# Minibinder design against a nitroreductase domain-containing protein

Target sequence: MTTHRQTDTALEPMFLHRWSPRAFDGSDMPAQDLRTILDAGRWAPSSFNYQPWRFLYATRNDAENWQRFLDLLIPFNAIWAKDASVLLFILSETTMGAPDKPSHSHSFDAGAAWAGIALQAHLLGYHAHGMVGIDMKRTRTELGIPDGFRIEAAVAIGRRGDPATLAEKLQAREVPSDRKPLDEIAYPGSFRG

Starting binder: MYTIDDLKGTNKEATDRFLNALYEDGTAEETIEAALDAISKSSKLKGLSPSEKEDVIIDFTTI

Predicted structure:
């Protein structure tokens, strides 16, 4: 239960309780848990069921890829993500089978896959934290990502660690964020603000 | 009313100055690489201390 997150609806607790901490405990993730988490991303809906998402991942026991993935994050993200169990890049295919058929929804669809991953990780007792602080050019080159794919985000997934291990500015941010009131973001009929 | 003050650890003044500079120059539609470049190169951000720039980078580069 979060200290300041509340709802007056019948919302399932996972939507209220999932959050993105930075402190991880450096433990390994069993391969079956990772498979389950990625499968939750696989079951996202997408335009035409085109399924544009791709997941490139490294686990701690894959030492070479682990270090490669860490080195692709900007230092401000690597300093805390190094203690996660899994590093993940979420890509989206930008076309629908041909270069002259751009997808208008590929990033929206990949965002749905990200949400599924984050919620499934929460249900298994992990935390997932998304990042856009990535060396985009090096990531494309080093991971062999072809032109038809956009790098949407990196994700760190792990079990909660001790916040005291974080740098001081990061400790200050180690709290679940709040949300705008529902009536400021959902309107009957026309847009009003 | 939701405000930036609801986000613990966030430097509201530095964040507001960064966002104003980003949107005033039309850079809001640029890639994350362009936004990070703007943090380091924008003359509109030269009043930010190194510590304030750190706050902006930390907050801007995670989801």
């Amino acid at each position: 239960m979060t200290t300041h997150r509340q709802t007056d609806t019948a919302l399932e607790p996972m939507f209220l309780h999932r959050w993105s901490p930075r402190a991880f405990d450096g433990s390994d993730m069993p391969a079956q848990d990772l498979r389950t988490i990625l499968d939750a991303g696989r079951w996202a809906p997408s335009s035409f069921n085109y399924q544009p998402w791709r997941f490139l991942y490294a686990t701690r026991n894959d030492a070479e890829n682990w270090q490669r993935f860490l080195d692709l994050l900007i230092p401000f993200n690597a300093i805390w993500a190094k203690d996660a169990s899994v590093l993940l890049f979420i890509l989206s295919e930008t076309t629908m089978g041909a270069p002259d058929k751009p997808s208008h929804s590929h990033s929206f669809d990949a965002g749905a896959a990200w949400a599924g991953i984050a919620l499934q990780a929460h249900l298994l007792g992990y935390h997932a934290h998304g990042m856009v602080g990535i060396d985009m050019k090096r990531t494309r080159t080093e991971l062999g990502i072809p032109d038809g794919f956009r790098i949407e985000a990196a994700v760190a997934i792990g079990r909660r660690g001790d916040p005291a291990t974080l740098a001081e500015k990061l400790q200050a941010r180690e709290v679940p964020s709040d949300r705008k009131p529902l009536d400021e973001i959902a309107y009957p009929g026309s847009f009003r603000g | 009313m939701y405000t930036i003050d609801d986000l613990k650890g966030t430097n509201k003044e530095a964040t507001d100055r960064f966002l104003n500079a980003l949107y005033e120059d039309g850079t809001a539609e640029e890639t994350i690489e362009a936004a990070l470049d703007a943090i380091s190169k924008s003359s509109k951000l030269k009043g930010l201390s190194p510590s304030e720039k750190e706050d902006v980078i930390i907050d801007f580069t995670t989801i």

All structures and binding effects here are model predictions, and experiments might show otherwise.

## 1. A28S

The model said A28S weakened the interface with the target. Ala28, in the binder's second helix, had no lasting contact with the target, yet with serine there the binder could not be placed reliably. The contacts did not explain this, and the starting design remained the incumbent.

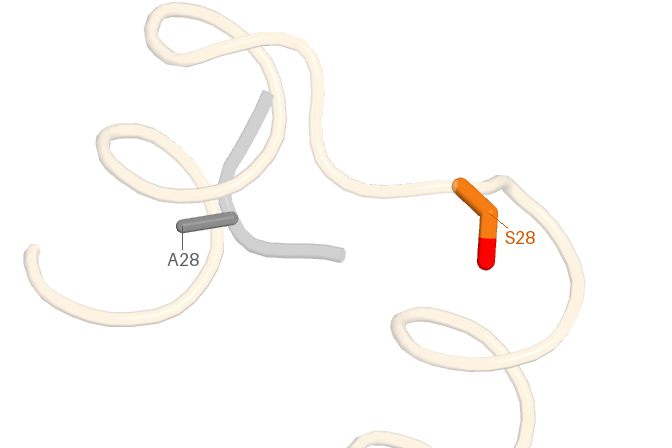
A28S overlaid on the earlier pose, with the old side chain gray and the new one orange; target residues, blue in these close-ups, are too distant to appear. Only one of the repeated predictions is pictured each time, with dashes for its possible hydrogen bonds; the description keeps to bonds found in a majority of the models.

## 2. D59E

D59E was predicted to make the binder less potent than the incumbent and was dropped. Asp59, in the binder's third helix, had formed a salt bridge with target Arg173, while the variant had no dependable pose. Glutamate keeps the charge but adds a methylene, so the pairing may have needed aspartate's shorter reach.

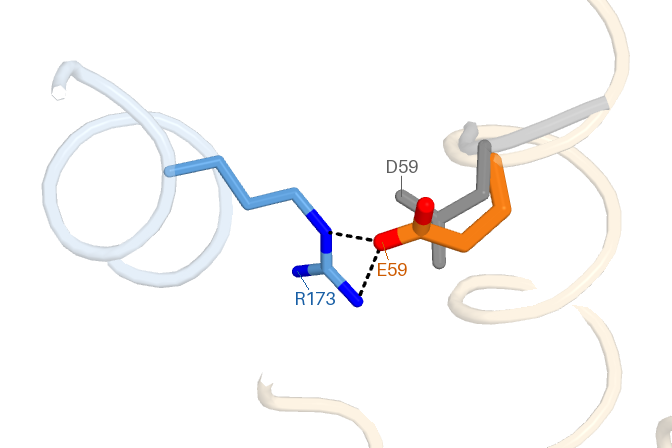
D59E with target Arg173.

## 3. F60E

The F60E form was predicted to grip the target less tightly and was discarded. Binder Phe60, also in the third helix, had only grazed target Val132, but replacing it left the binding mode uncertain. The ring may have supported the binder's own fold, or a charge may have been unwelcome beside valine.

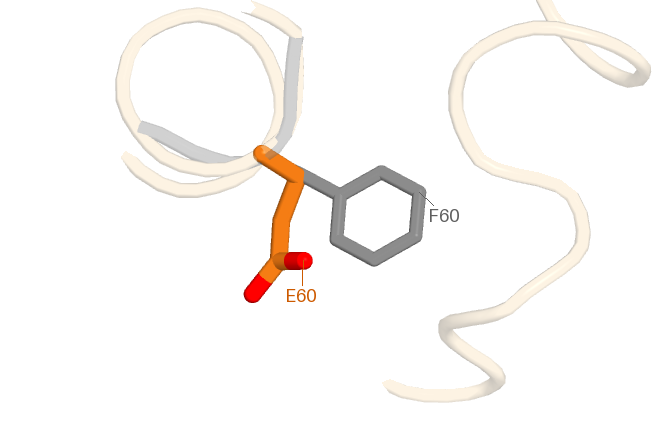
F60E, with no target residue near enough to show.

## 4. Y2A

The model said Y2A left binding about the same, so the incumbent stayed. Tyr2, in the binder's N-terminal loop, had rested against target Asp178, Arg179 and Lys180. Alanine kept none of these contacts, suggesting that the patch contributed little.

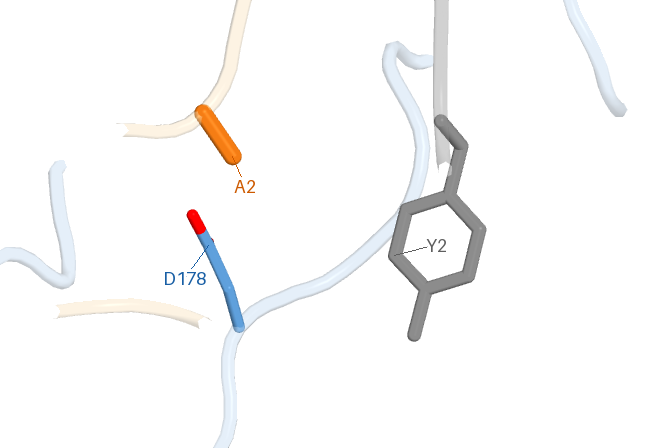
Y2A with target Asp178, the old binder overlaid on the new pose.

## 5. E33W, T61L, I63M

Together, E33W, T61L and I63M were predicted to lower potency and were not kept. Glu33, in the binder's second helix, had touched target Met136 and hydrogen-bonded to the backbone of Lys137. In the binder's tail, Thr61 had lain against target Ile74 and Gly133, and Ile63 along target Gly130 to Val132, both held by backbone hydrogen bonds. The variant had no reliable pose. Larger or more flexible side chains may have disturbed these fits, but no single mutation could be blamed.

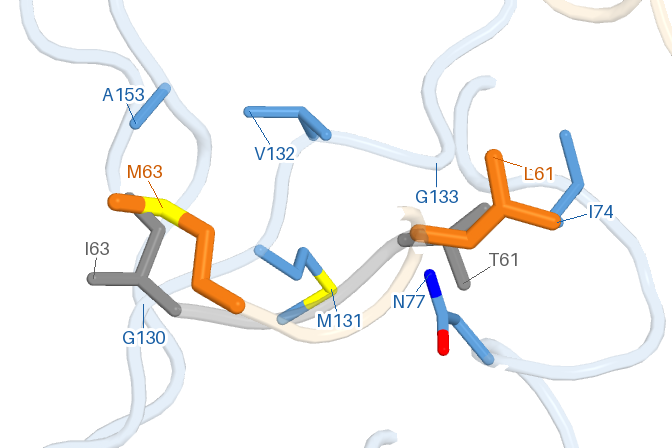
T61L and I63M with target Ile74, Asn77, Gly130 to Gly133 and Ala153.

## 6. D55P

The D55P form had a looser predicted grip and was rejected. Asp55, in the binder's third helix, had made salt bridges to target Lys169 and Arg173. Proline removes the charge and interrupts helical hydrogen bonding, either of which could explain why the model no longer settled on a pose.

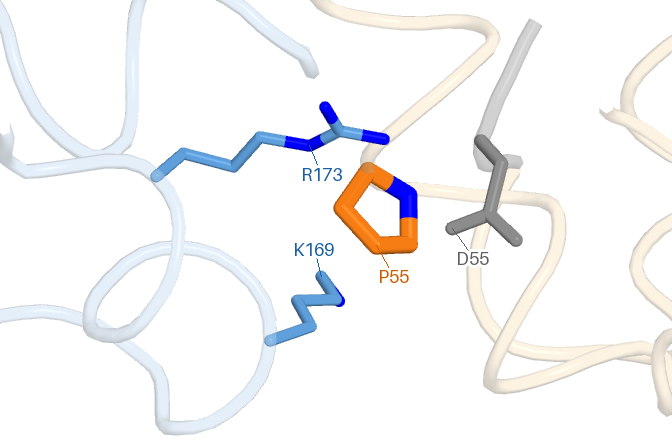
D55P with target Lys169 and Arg173.

## 7. E33Q

According to the model, E33Q weakened the interface, and the incumbent stood. Binder Glu33 had contacted target Met136 and the Lys137 backbone, whereas the glutamine variant could not be docked with confidence. An amide is similar in size but accepts hydrogen bonds less strongly, so the starting pose may have relied on the carboxylate.

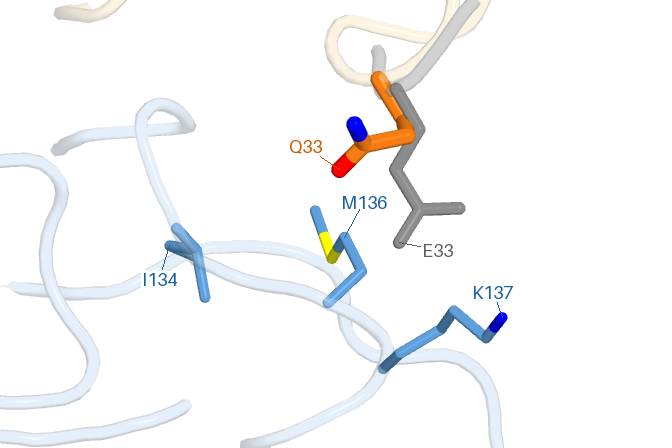
E33Q with target Ile134, Met136 and Lys137.

## 8. S43K

S43K was predicted to make the binder far more potent, and this variant became the incumbent. Neither serine nor lysine at this binder loop position held a contact with the target, so the effect was presumably indirect.

The pose shifted. Leu22 and Tyr23, in the binder's first helix, replaced Ile32 against target Val132, and the Tyr23 backbone gained a hydrogen bond to target Arg150. Covering the valine with these larger neighbors plausibly helped, though the contacts did not reveal why lysine prompted the move.

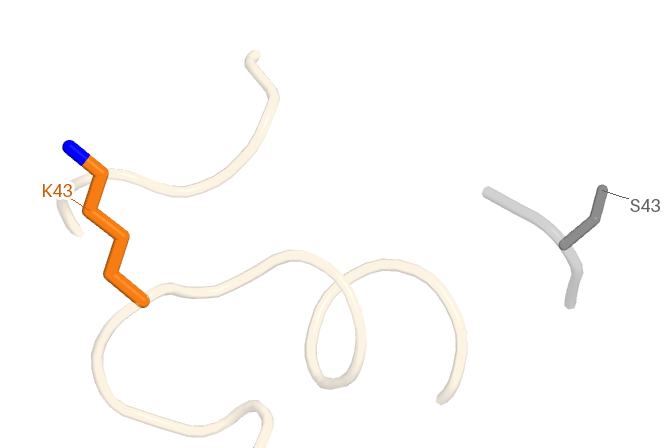
S43K, with the old binder overlaid on the new pose and no target residue in range.

## 9. L22M, D25E, A28S

The form carrying L22M, D25E and A28S was predicted to grip far less tightly and was dropped. In the incumbent, Leu22 had covered target Val132, and loop residue Asp25 had brushed target Met136 and Lys137. Binder Ala28 now sat against target Ile74 and Asp135, with a backbone hydrogen bond to the latter. The variant had no trustworthy pose. Flexible methionine may have covered the valine less well, but the three effects could not be separated.

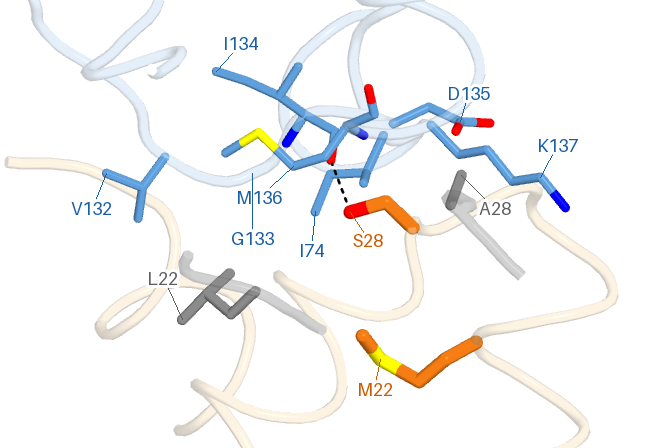
A28S and L22M with target Ile74 and Val132 to Lys137.

## 10. L22I, E24L, I58V

The model said L22I, E24L and I58V together weakened the interface, so none was carried forward. Binder Ile22 still met target Val132. Leucine at binder position 24, in the first helix, gave up glutamate's salt bridge to target Arg150 and only skimmed that residue and Met136. In the third helix, Ile58 had nestled among target Phe76, Lys169, Leu170 and Arg173, while the shorter valine reached just Phe76 and Leu170. Either loss could have contributed.

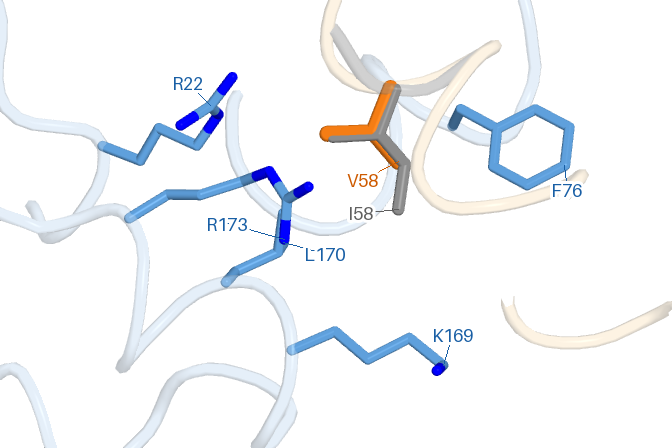
I58V with target Arg22, Phe76, Lys169, Leu170 and Arg173.

## 11. E54D

E54D was predicted to leave the binder far less potent than the incumbent and was rejected. Glu54, in the binder's third helix, had leaned on target Phe76. Aspartate kept that contact and also touched target Lys169, but the pose shifted.

Binder Leu22 and Tyr23 left target Val132, and the Tyr23 bond to target Arg150 was lost. Contacts from the starting design returned: binder Tyr2 with target Asp178, Gly9 with Arg173, and Ile32 with Val132. Aspartate's shorter reach or lower helix propensity may have undone the newer arrangement.

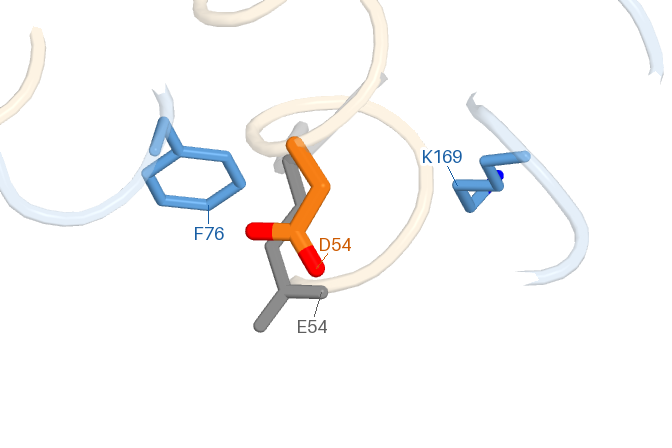
E54D with target Phe76 and Lys169.

## 12. E24N

The E24N form was predicted to grip about as tightly as the incumbent, which was retained. Binder Asn24 hydrogen-bonded to target Arg150 in place of the glutamate salt bridge. A neutral polar partner therefore seemed sufficient.

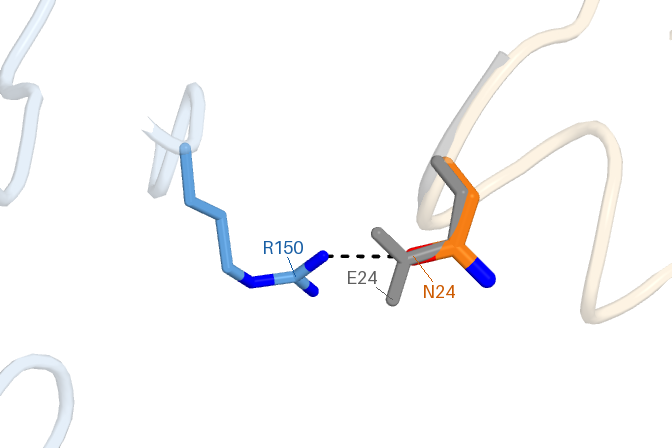
E24N with target Arg150.

## 13. L19M, A28S, T31I

The model said L19M, A28S and T31I together strengthened the interface, and all three entered the incumbent. Binder position 19, in the first helix, stayed clear of the target. Ser28 preserved alanine's contacts with target Ile74 and Asp135 and added a side-chain hydrogen bond to Asp135. In the second helix, Thr31 had made no lasting contact, whereas Ile31 lightly touched target Ile74 and Ile134.

A hydroxyl suits a carboxylate, and isoleucine suits nonpolar neighbors, but the gain belonged to the set. A28S had fared poorly in steps 1 and 9, so any benefit from it probably depended on the pose and the accompanying mutations.

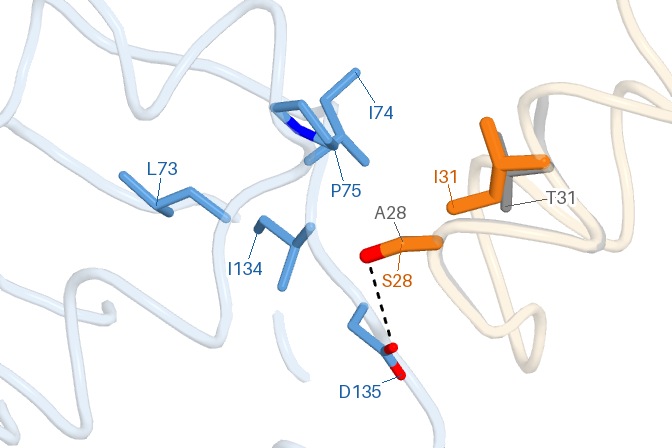
A28S and T31I with target Leu73, Ile74, Pro75, Ile134 and Asp135.

## 14. E24Q, D25L, I58L

E24Q, D25L and I58L were predicted to make the binder far less potent and were discarded. Binder Glu24 had paired with target Arg150, Asp25 had lain at the edge of target Met136 and Lys137, and Ile58 had filled the site beside target Phe76. No convincing pose remained. Since asparagine had been tolerated at position 24, losing that charge alone seemed an unlikely cause. A nonpolar loop residue or different branching at position 58 may have mattered more.

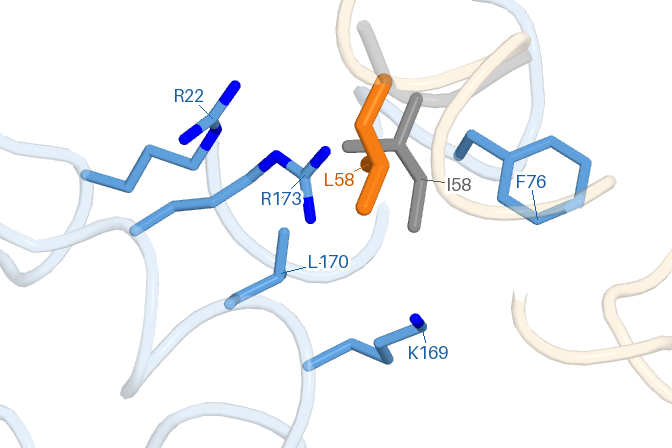
I58L with target Arg22, Phe76, Lys169, Leu170 and Arg173.

## 15. T27N, I57M, T61L

The form with T27N, I57M and T61L had a weaker predicted grip and was not adopted. Binder loop residue Thr27 had rested on target Lys137, while asparagine only brushed it and Asp135. Binder Met57, in the third helix, kept isoleucine's contact with target Phe76. Binder Leu61 preserved threonine's contacts and also reached Phe76.

Elsewhere, binder Ile31 and Ile32 settled against target Ile74, and Glu54 against target Lys169. Binder Ser28 lost target Ile74, and Ile32 lost target Phe76. The bulkier leucine may have crowded this patch, though its effect was not isolated.

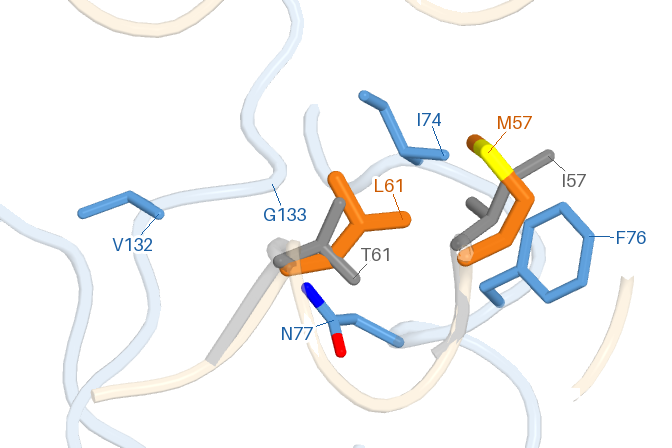
T61L and I57M with target Ile74, Phe76, Asn77, Val132 and Gly133.

## Final design and target preferences

The best design came from step 13 and carried L19M, A28S, T31I and S43K. It was predicted to bind far better than the start, with a confidently modelled interface.

Final binder: MYTIDDLKGTNKEATDRFMNALYEDGTSEEIIEAALDAISKSKKLKGLSPSEKEDVIIDFTTI

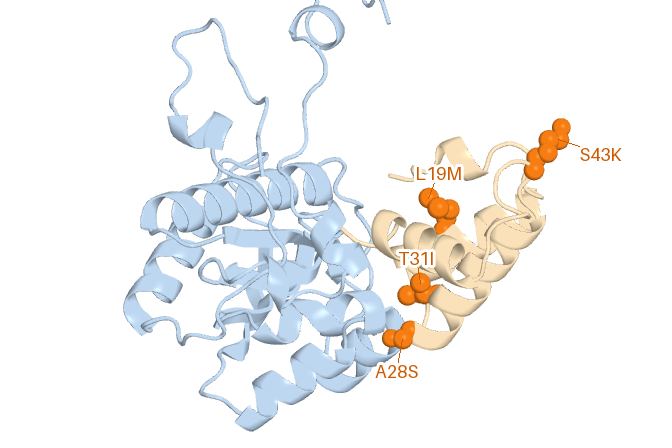
The final complex, with the target pale blue, the binder pale orange and side chains that differ from the start as orange spheres.

The predictions favored nonpolar cover for two target patches: binder Leu22 and Tyr23 on Val132, and binder Ile32, Ile57 and Ile58, joined by Glu54, around Phe76. Target Lys169 and Arg173 suited acidic partners, supplied by binder Asp55 and Asp59, while target Arg150 accepted glutamate or asparagine at binder position 24.

Backbone hydrogen bonds tied binder Thr61 and Ile63 to the target's Gly130 to Gly133 stretch, and binder Gly26 to target Met136 and Lys137. With Met19 and Ile31 present, a small hydroxyl at binder position 28 suited target Asp135. Lys43 was favored despite making no steady contact, and Tyr2 appeared dispensable in the starting pose.

The predictions argued against proline at binder position 55, glutamate at 60, and swapping acid length at 54 or 59. Replacements of Leu22, Ile58 and Thr61 also fared poorly, although they were only tried alongside other mutations.